# Side-chain substitutions in a nanobody modelled against a HicB-like antitoxin

The target was a bacterial protein containing the HicB-like antitoxin domain of a toxin-antitoxin system.

Target sequence: MSVAYYIVLNHEDPGFETFVNGKAIAHALEDLDALCEQEGLPKLESFLGQSLEELAELLDEEIDIPEDEDPGPQWFEPTEGLALVDALIAALQKQPGVLNAAEFPTTEDVLEDLTEYKSVLTAAEKIGAKWHLSLDL

Starting nanobody, numbered sequentially along the chain: QVQLQESGGGLVQAGGSLRLSCTTSGFTSGYLVLSWFRQAPGEEREFVGRIYVPRDIIRYADSVKGRFTISRDNAKNTFYLQMNSLKTEDTAVYYCAAFEVTRIQEYWGQGTQVTVSS

Predicted starting complex, target first:
């Protein structure tokens, strides 16, 4: 089962496409996490912001979380995400062999996903939206 | 590999205090749900409390609220269950558990016995 990250905005109708593929990044997560650690960068998981209710659904738990005890989603500024995405793109261009799988994901596949992230976050910044990542099972 | 190890169990008089520790190793993610459960003989395993990391949001079962406190020490890769005002009904094997969210993977310790005498 592939796990992907997708972008959630605090704006339901932002006026632009927010869909990102995310499959290459998901398959490369361990290598990307290692690259982040090597470069002193935060990991992509730092931007996961699902509410406790959403997280409980992912865990397939039958626990009812009272609304007054769930602080809701955690929101981030797009500029924080853009800083990480730009740094990862630069790092991958300098070290393409860190992800050099014979088939999937190639460095180019991951760079395409990161470029899509950059496009969405740039547009989100322009309209003053906030964002977080969520797991897609 | 991921490992969890409980310690700190033992015999204590009612009204007393005890601190359990769960030392963890081997996680590749900092996005975790860390929990304490307990099981008394002949009963089903019961939720005690949990902490959602890294936001450090903590939940307790109603039966232990105000008496038990969860905390963690990142430098020691350890999370704790401080148990105060212990009652005989707190007697159980206590388990720590961890869920590594980005891998959809759950891990359990072996358990530590807590016995509260009257």
């Amino acid at each position: 089962m592939s796990v992907a990250y997708y972008i959630v905005l605090n704006h339901e109708d932002p006026g632009f496409e927010t869909f990102v593929n995310g499959k290459a990044i998901a398959h490369a997560l361990e290598d990307l996490d290692a690259l982040c650690e090597q470069e002193g960068l935060p990991k992509l998981e730092s931007f996961l912001g699902q509410s406790l209710e959403e997280l409980a659904e992912l865990l397939d738990e039958e626990i009812d979380i009272p609304e007054d005890e769930d602080p809701g989603p955690q929101w981030f500024e797009p500029t924080e995400g853009l800083a990480l995405v730009d740094a990862l793109i630069a790092a991958l261009q300098k070290q393409p062999g860190v992800l050099n799988a014979a088939e999937f994901p190639t460095t180019e596949d991951v760079l395409e996903d990161l470029t899509e992230y950059k496009s969405v976050l740039t547009a989100a910044e322009k309209i003053g939206a906030k964002w977080h990542l969520s797991l897609d099972l | 590999q991921v490992q969890l190890q409980e310690s700190g169990g033992g015999l204590v008089q009612a009204g007393g205090s005890l601190r359990l520790s769960c030392t963890t190793s081997g996680f590749t993610s900092g996005y975790l749900v860390l929990s304490w459960f307990r099981q008394a003989p002949g009963e089903e395993r019961e939720f005690v409390g949990r902490i959602y990391v890294p936001r450090d949001i903590i939940r307790y079962a109603d039966s232990v609220k105000g008496r038990f406190t969860i905390s963690r020490d990142n430098a020691k890769n350890t999370f704790y269950l401080q148990m105060n005002s212990l009652k005989t009904e707190d007697t159980a094997v206590y388990y720590c558990a961890a869920f590594e969210v980005t891998r959809i993977q759950e891990y359990w310790g072996q358990g530590t016995q807590v016995t509260v005498s009257s």

Every structure and binding outcome described here was computed, and none was measured.

## 1. V33Y

V33, in the binder's CDR1 loop, rested against target L59 and was replaced with tyrosine. By the model's reckoning, the variant was a weaker binder than its parent, the starting design, and it was set aside.

Y33 still reached target L59, but binder Y52 lost target L55, and binder R59 moved its hydrogen bond from the backbone of target E69 to that of D64. The bulky ring probably unsettled its neighbors.

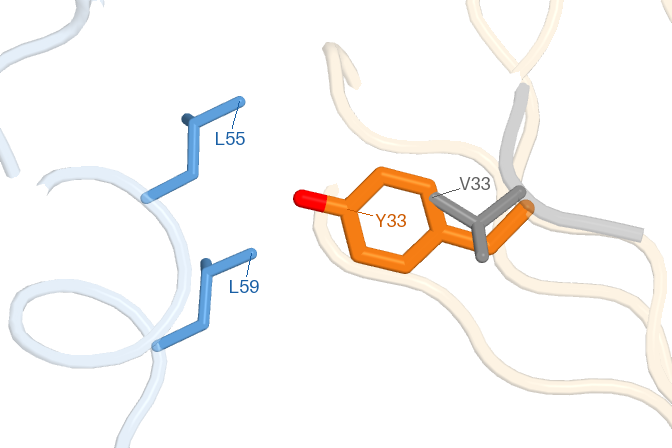
V33Y beside target L55 and L59, with the old side chain in gray, the new one in orange and target residues in blue. These views use one predicted model apiece and draw its polar contacts as dashes; the discussion ignores those that don't recur across predictions.

## 2. I104F

I104 in the binder's CDR3, which touched target L137, became phenylalanine. The computed outcome was binding on par with the parent, which was retained.

F104 kept that contact and added target M1. The site apparently had room for a larger hydrophobic group but offered little in return.

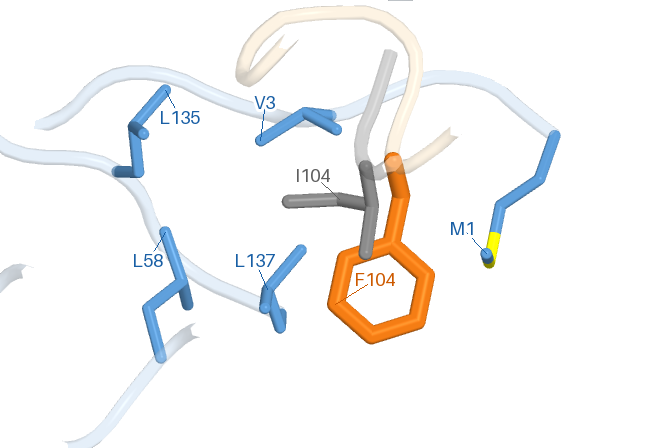
I104F with target M1, V3, L58, L135 and L137.

## 3. Y31S

Serine replaced binder Y31, a CDR1 residue that lay against target L48. Predicted binding under Y31S was impaired, and the substitution was dropped.

S31 gave up the leucine and formed hydrogen bonds with target E45, while binder T102 and I104 found additional contacts. These gains seemingly could not replace the ring, perhaps because exposed hydrogen bonds must compete with water.

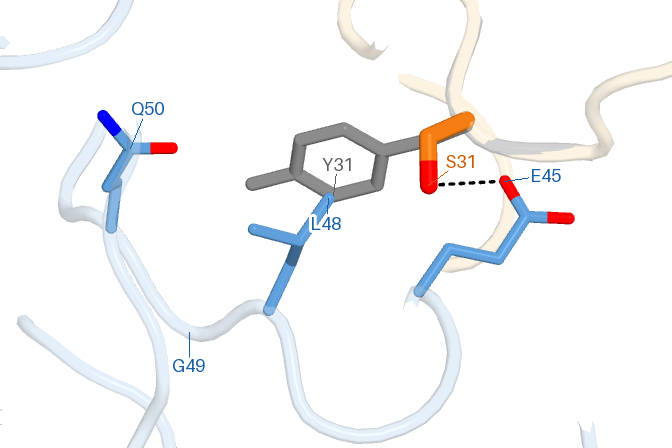
Y31S with target E45, L48, G49 and Q50.

## 4. R50K

R50 in the binder's CDR2 leaned on target E61 and formed a salt bridge with it. When R50K was introduced, the modelled complex was about as tight as before, and the parent stood.

Lysine kept the salt bridge without the close packing. Elsewhere, binder R103 paired with target D33 and binder I104 met target V3. Positive charge appeared to matter more here than the shape of arginine.

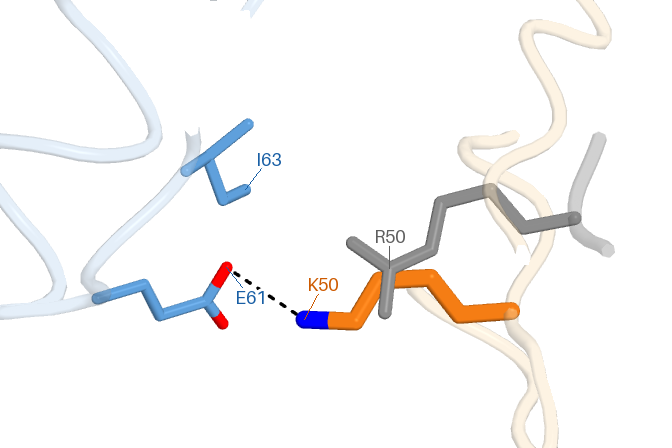
R50K with target E61 and I63.

## 5. Y31I

Binder Y31, the partner of target L48, was next changed to isoleucine. The substitution was predicted to leave the nanobody far less able to bind, and it was rejected.

The variant could not be placed reliably on the target, so no contacts explained the loss. Since serine had also fallen short, this parent probably depended on tyrosine's reach or flat shape, which hydrophobicity alone did not supply.

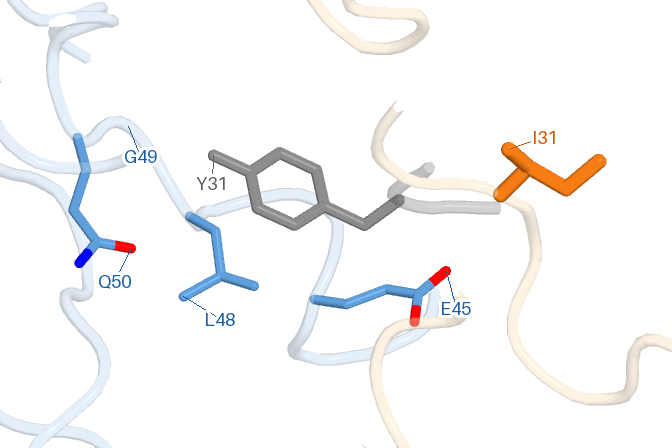
Y31I laid onto the parent's pose, with target E45, L48, G49 and Q50.

## 6. I104V

Valine shortened binder I104, which contacted target L137. By the model's reckoning, the variant was about as good a binder as the parent, which stayed in place.

V104 still reached target L137. With valine, isoleucine and phenylalanine performing alike, the position seemed tolerant of hydrophobic side chains of different sizes in this pose.

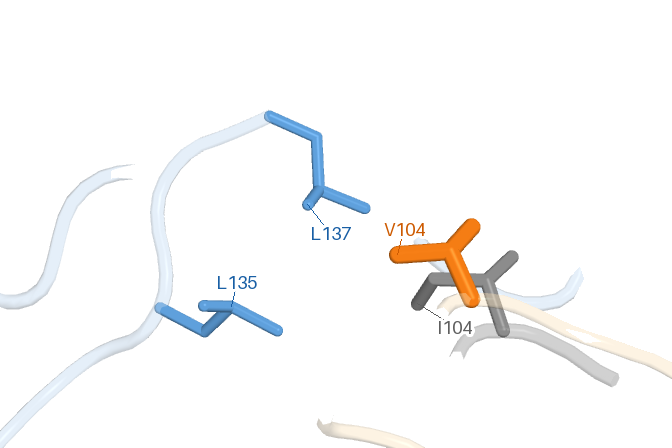
I104V with target L135 and L137.

## 7. V33S

Binder V33, lying against target L59, was replaced with the smaller, polar serine. The calculation indicated likely tighter binding, and the variant became the parent.

S33 still touched target L59, but the nanobody shifted. Its T28, S29 and G30 gave up hydrogen bonds to target K43 and E45. Binder S29 bonded instead to target D33, and binder L32 settled against target L59. Given the cost of tyrosine here, a small residue plausibly allowed a better seating of the whole loop.

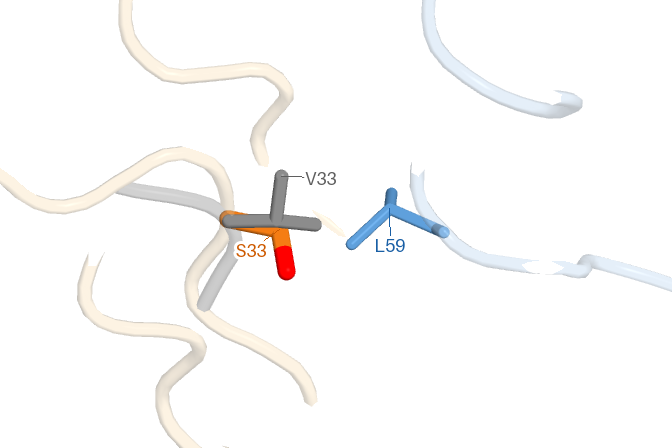
V33S beside target L59, with the earlier binder laid onto the new pose.

## 8. R55V

Valine replaced binder R55 in CDR2. The arginine had hydrogen-bonded to the target backbone at G49, Q50 and G72 and to target Q74, while lying against target G49, L55 and Q74. Modelled binding under R55V was severely impaired, so arginine stayed.

No dependable arrangement of the complex emerged. Arginine's long side chain can donate hydrogen bonds in several directions, whereas valine's donates none, so the substitution probably removed an anchor.

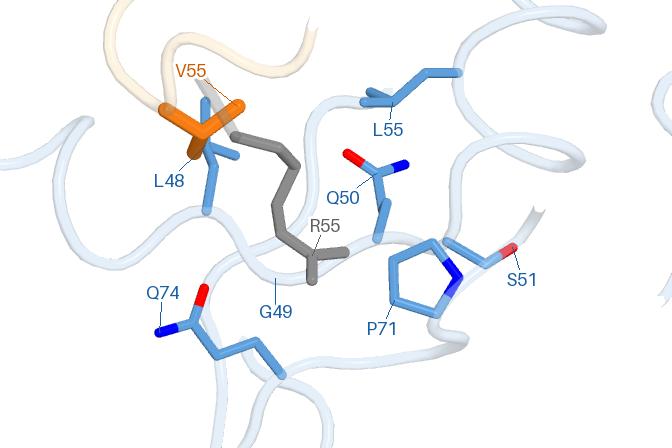
R55V laid onto the parent's pose, with target residues including G49, Q50, L55 and Q74.

## 9. F99N

F99 in the binder's CDR3 spanned target L59 and L137. When asparagine was introduced, the predicted complex was weaker, and the parent was kept.

N99 retained target L59 and hydrogen-bonded to target E61, but no longer reached L137. Binder S29 also lost target D33, and binder R59 lost a salt bridge to target E61. A short amide was apparently a poor substitute for a ring between leucines.

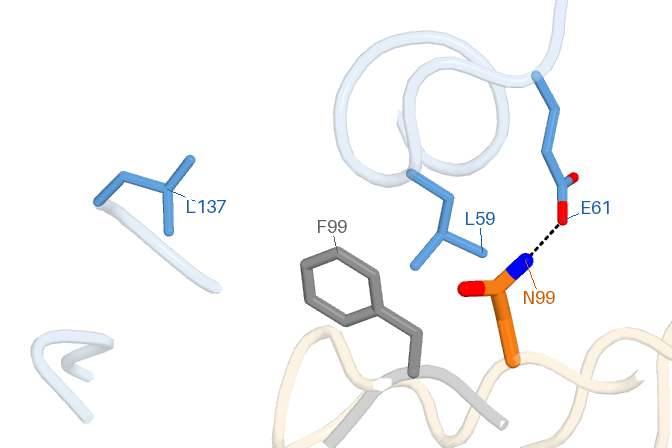
F99N with target L59, E61 and L137.

## 10. Y52E and P54L

Y52E and P54L were made together in CDR2. Binder Y52 had covered target L52, L55, A56 and L59 and hydrogen-bonded to E61, while binder P54 touched target L48. The variant was expected to be much less able to bind and was discarded.

The model found no trustworthy placement for it. A glutamate among leucines and near target E61 could have been costly, as could the loss of proline's rigidity, but the effects could not be separated.

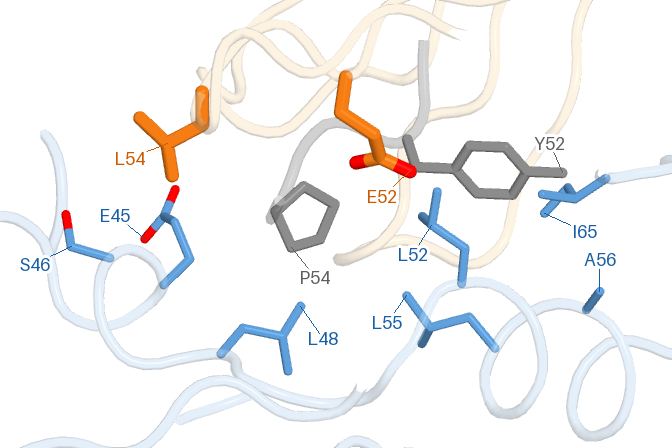
Y52E and P54L with target residues including L48, L52, L55 and A56.

## 11. S33I and Y52W

This variant enlarged both binder S33, which touched target L59, and binder Y52, which contacted target L52, L55, A56, L59 and E61. By the model's reckoning, it was a far weaker binder than the parent, and neither substitution was kept.

I33 made no lasting contact, and W52 met target L52, L55 and I63. The pose shifted, restoring the starting design's CDR1 hydrogen bonds and parting binder L32 from target L59. Added bulk at either position may have undone the seating gained with V33S.

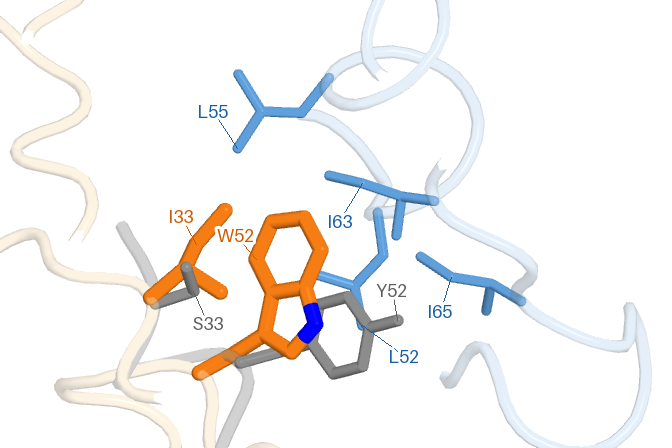
S33I and Y52W with target L52, L55, I63 and I65, the earlier binder laid onto the new pose.

## 12. F27G and I58A

Binder F27 in CDR1, which only grazed target E30, became glycine, and binder I58 in CDR2, which had no persistent target contact, became alanine. The computed outcome was tighter binding, and both substitutions passed into the new parent.

Neither new residue engaged the target steadily. Binder R55 gained target L52, binder I104 gained target M1, and binder R59 left target E61 and I63 for a salt bridge with E69. The loops may have relaxed, but the contacts did not clearly explain the gain, and neither substitution could be credited alone.

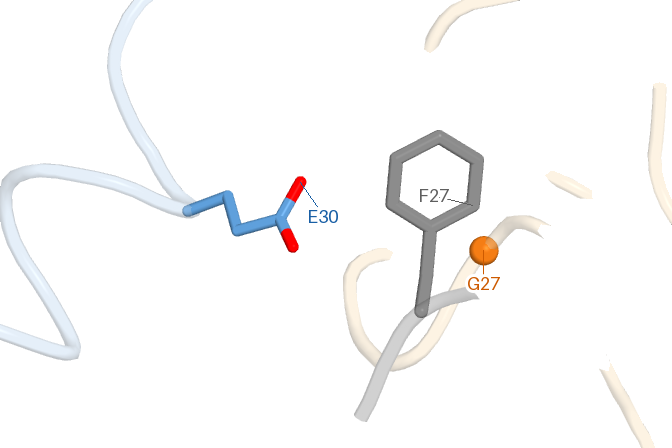
F27G beside target E30.

## 13. Y52N

Asparagine replaced binder Y52, which lay across target L52, L55, A56, L59 and E61 and hydrogen-bonded to the last. Predicted binding under Y52N was greatly impaired, and tyrosine was retained.

N52 reached only target L52. Binder L32, S33 and P54 lost their respective contacts with target L58, L59 and L55, although binder T102 gained target L29. This single substitution suggested that the ring both covered the target's leucine-rich helical face and held neighboring residues against it.

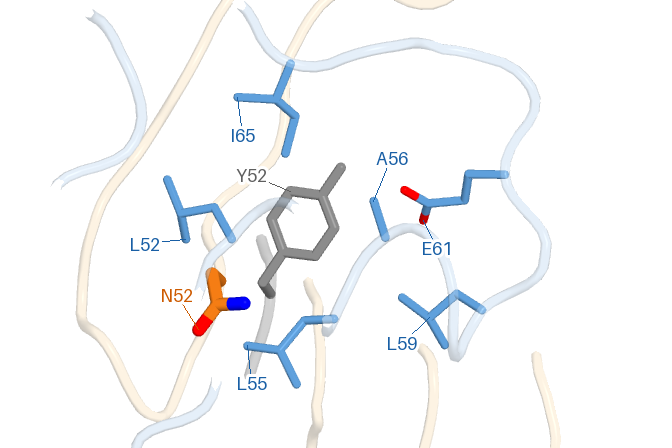
Y52N with target L52, L55, A56, L59, E61 and I65.

## 14. R59I

Binder R59 in CDR2 lay along target L52 and I65 and formed a salt bridge with target E69. When isoleucine was introduced, the modelled complex was tighter, and the variant became the parent.

I59 touched the same residues without the salt bridge. Binder L32 gained target L55 and binder Y52 gained target I65, while binder S33 and Y52 lost target L59. Binder E106 came near the like-charged target E61. A nonpolar fit against target L52 and I65 probably mattered more than the ion pair.

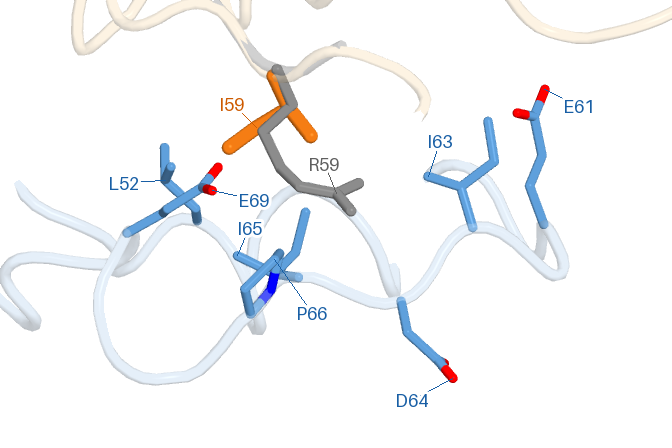
R59I with target residues including L52, I65 and E69.

## 15. I104F

Phenylalanine was tried again at binder I104, which now rested on target V3. The substitution was predicted to leave this parent less able to bind, and it was not adopted.

F104 touched target V3, L58 and L137, but binder L32 exchanged target L55 and L58 for L135, and binder R50 lost target L59. The ring may have displaced binder L32 from the helix, making a previously neutral substitution costly in this setting.

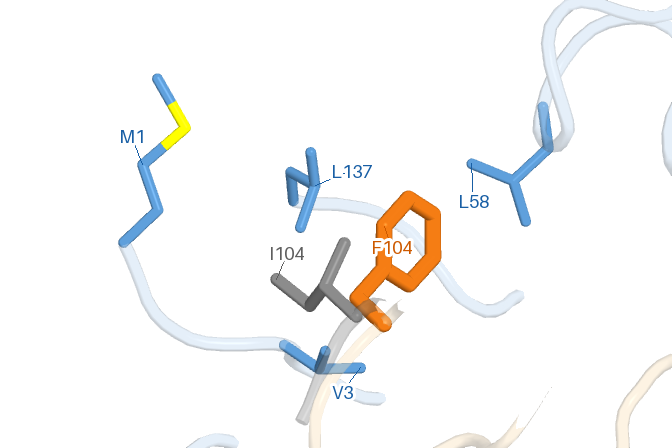
I104F with target M1, V3, L58 and L137.

## 16. Q105A

Binder Q105 in CDR3, which had no stable contact with the target, was trimmed to alanine. By the model's reckoning, the variant bound about as well as the parent, which was kept.

A105 likewise found no partner. Binder E106 no longer sat close to target E61, but the lack of a clear benefit suggested that this repulsion had been minor.

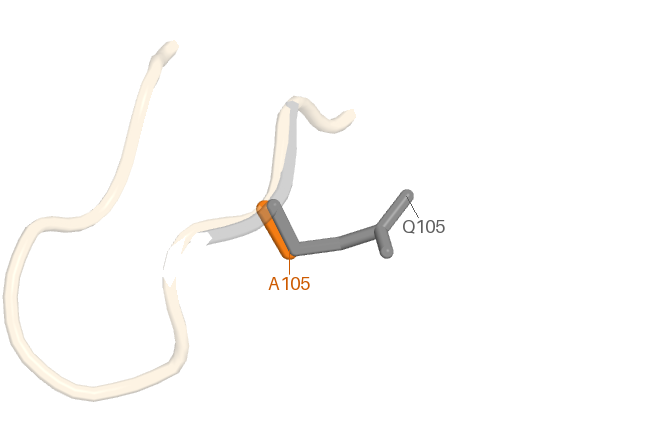
Q105A, with no target residue near enough to be drawn.

## The final design

The best design overall was variant 14, carrying F27G, V33S, I58A and R59I. It was predicted to bind far better than the starting nanobody, and its interface was modelled with confidence.

Final sequence: QVQLQESGGGLVQAGGSLRLSCTTSGGTSGYLSLSWFRQAPGEEREFVGRIYVPRDIAIYADSVKGRFTISRDNAKNTFYLQMNSLKTEDTAVYYCAAFEVTRIQEYWGQGTQVTVSS

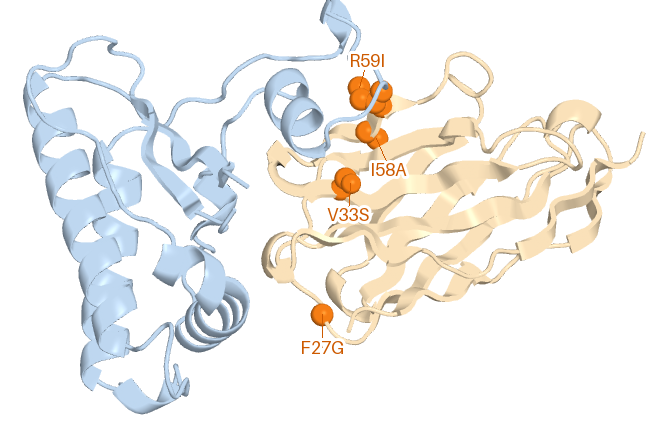
The whole final complex, with the target in pale blue, the binder in pale orange and side chains that differ from the start as orange spheres.

## What the target asked of a binder

The predictions favored hydrophobic cover for target L52, L55, L58 and L59 and nearby I65, supplied chiefly by binder L32, Y52, P54, I57, I59 and F99. Aromatic residues outperformed asparagine at binder positions 52 and 99, and isoleucine outperformed arginine at 59. Binder F47, V101 and I104 extended the cover to target I63, L135 and V3.

Around this patch, the models favored binder R55 for hydrogen bonds to the target backbone, and a positive residue at binder position 50 facing target E61, where lysine matched arginine in the starting design. Binder K65 paired with target E69 but was never varied. Position 33 did best with a small serine, and trimming positions 27 and 58 helped as a pair.

The predictions argued against bulk at binder position 33, short replacements for Y52, R55 or F99, and, at least in the starting pose, serine or isoleucine for Y31. Phenylalanine at 104 was tolerated early but disfavored in the final background, where its added contacts came with losses along the target's leucine-rich helix.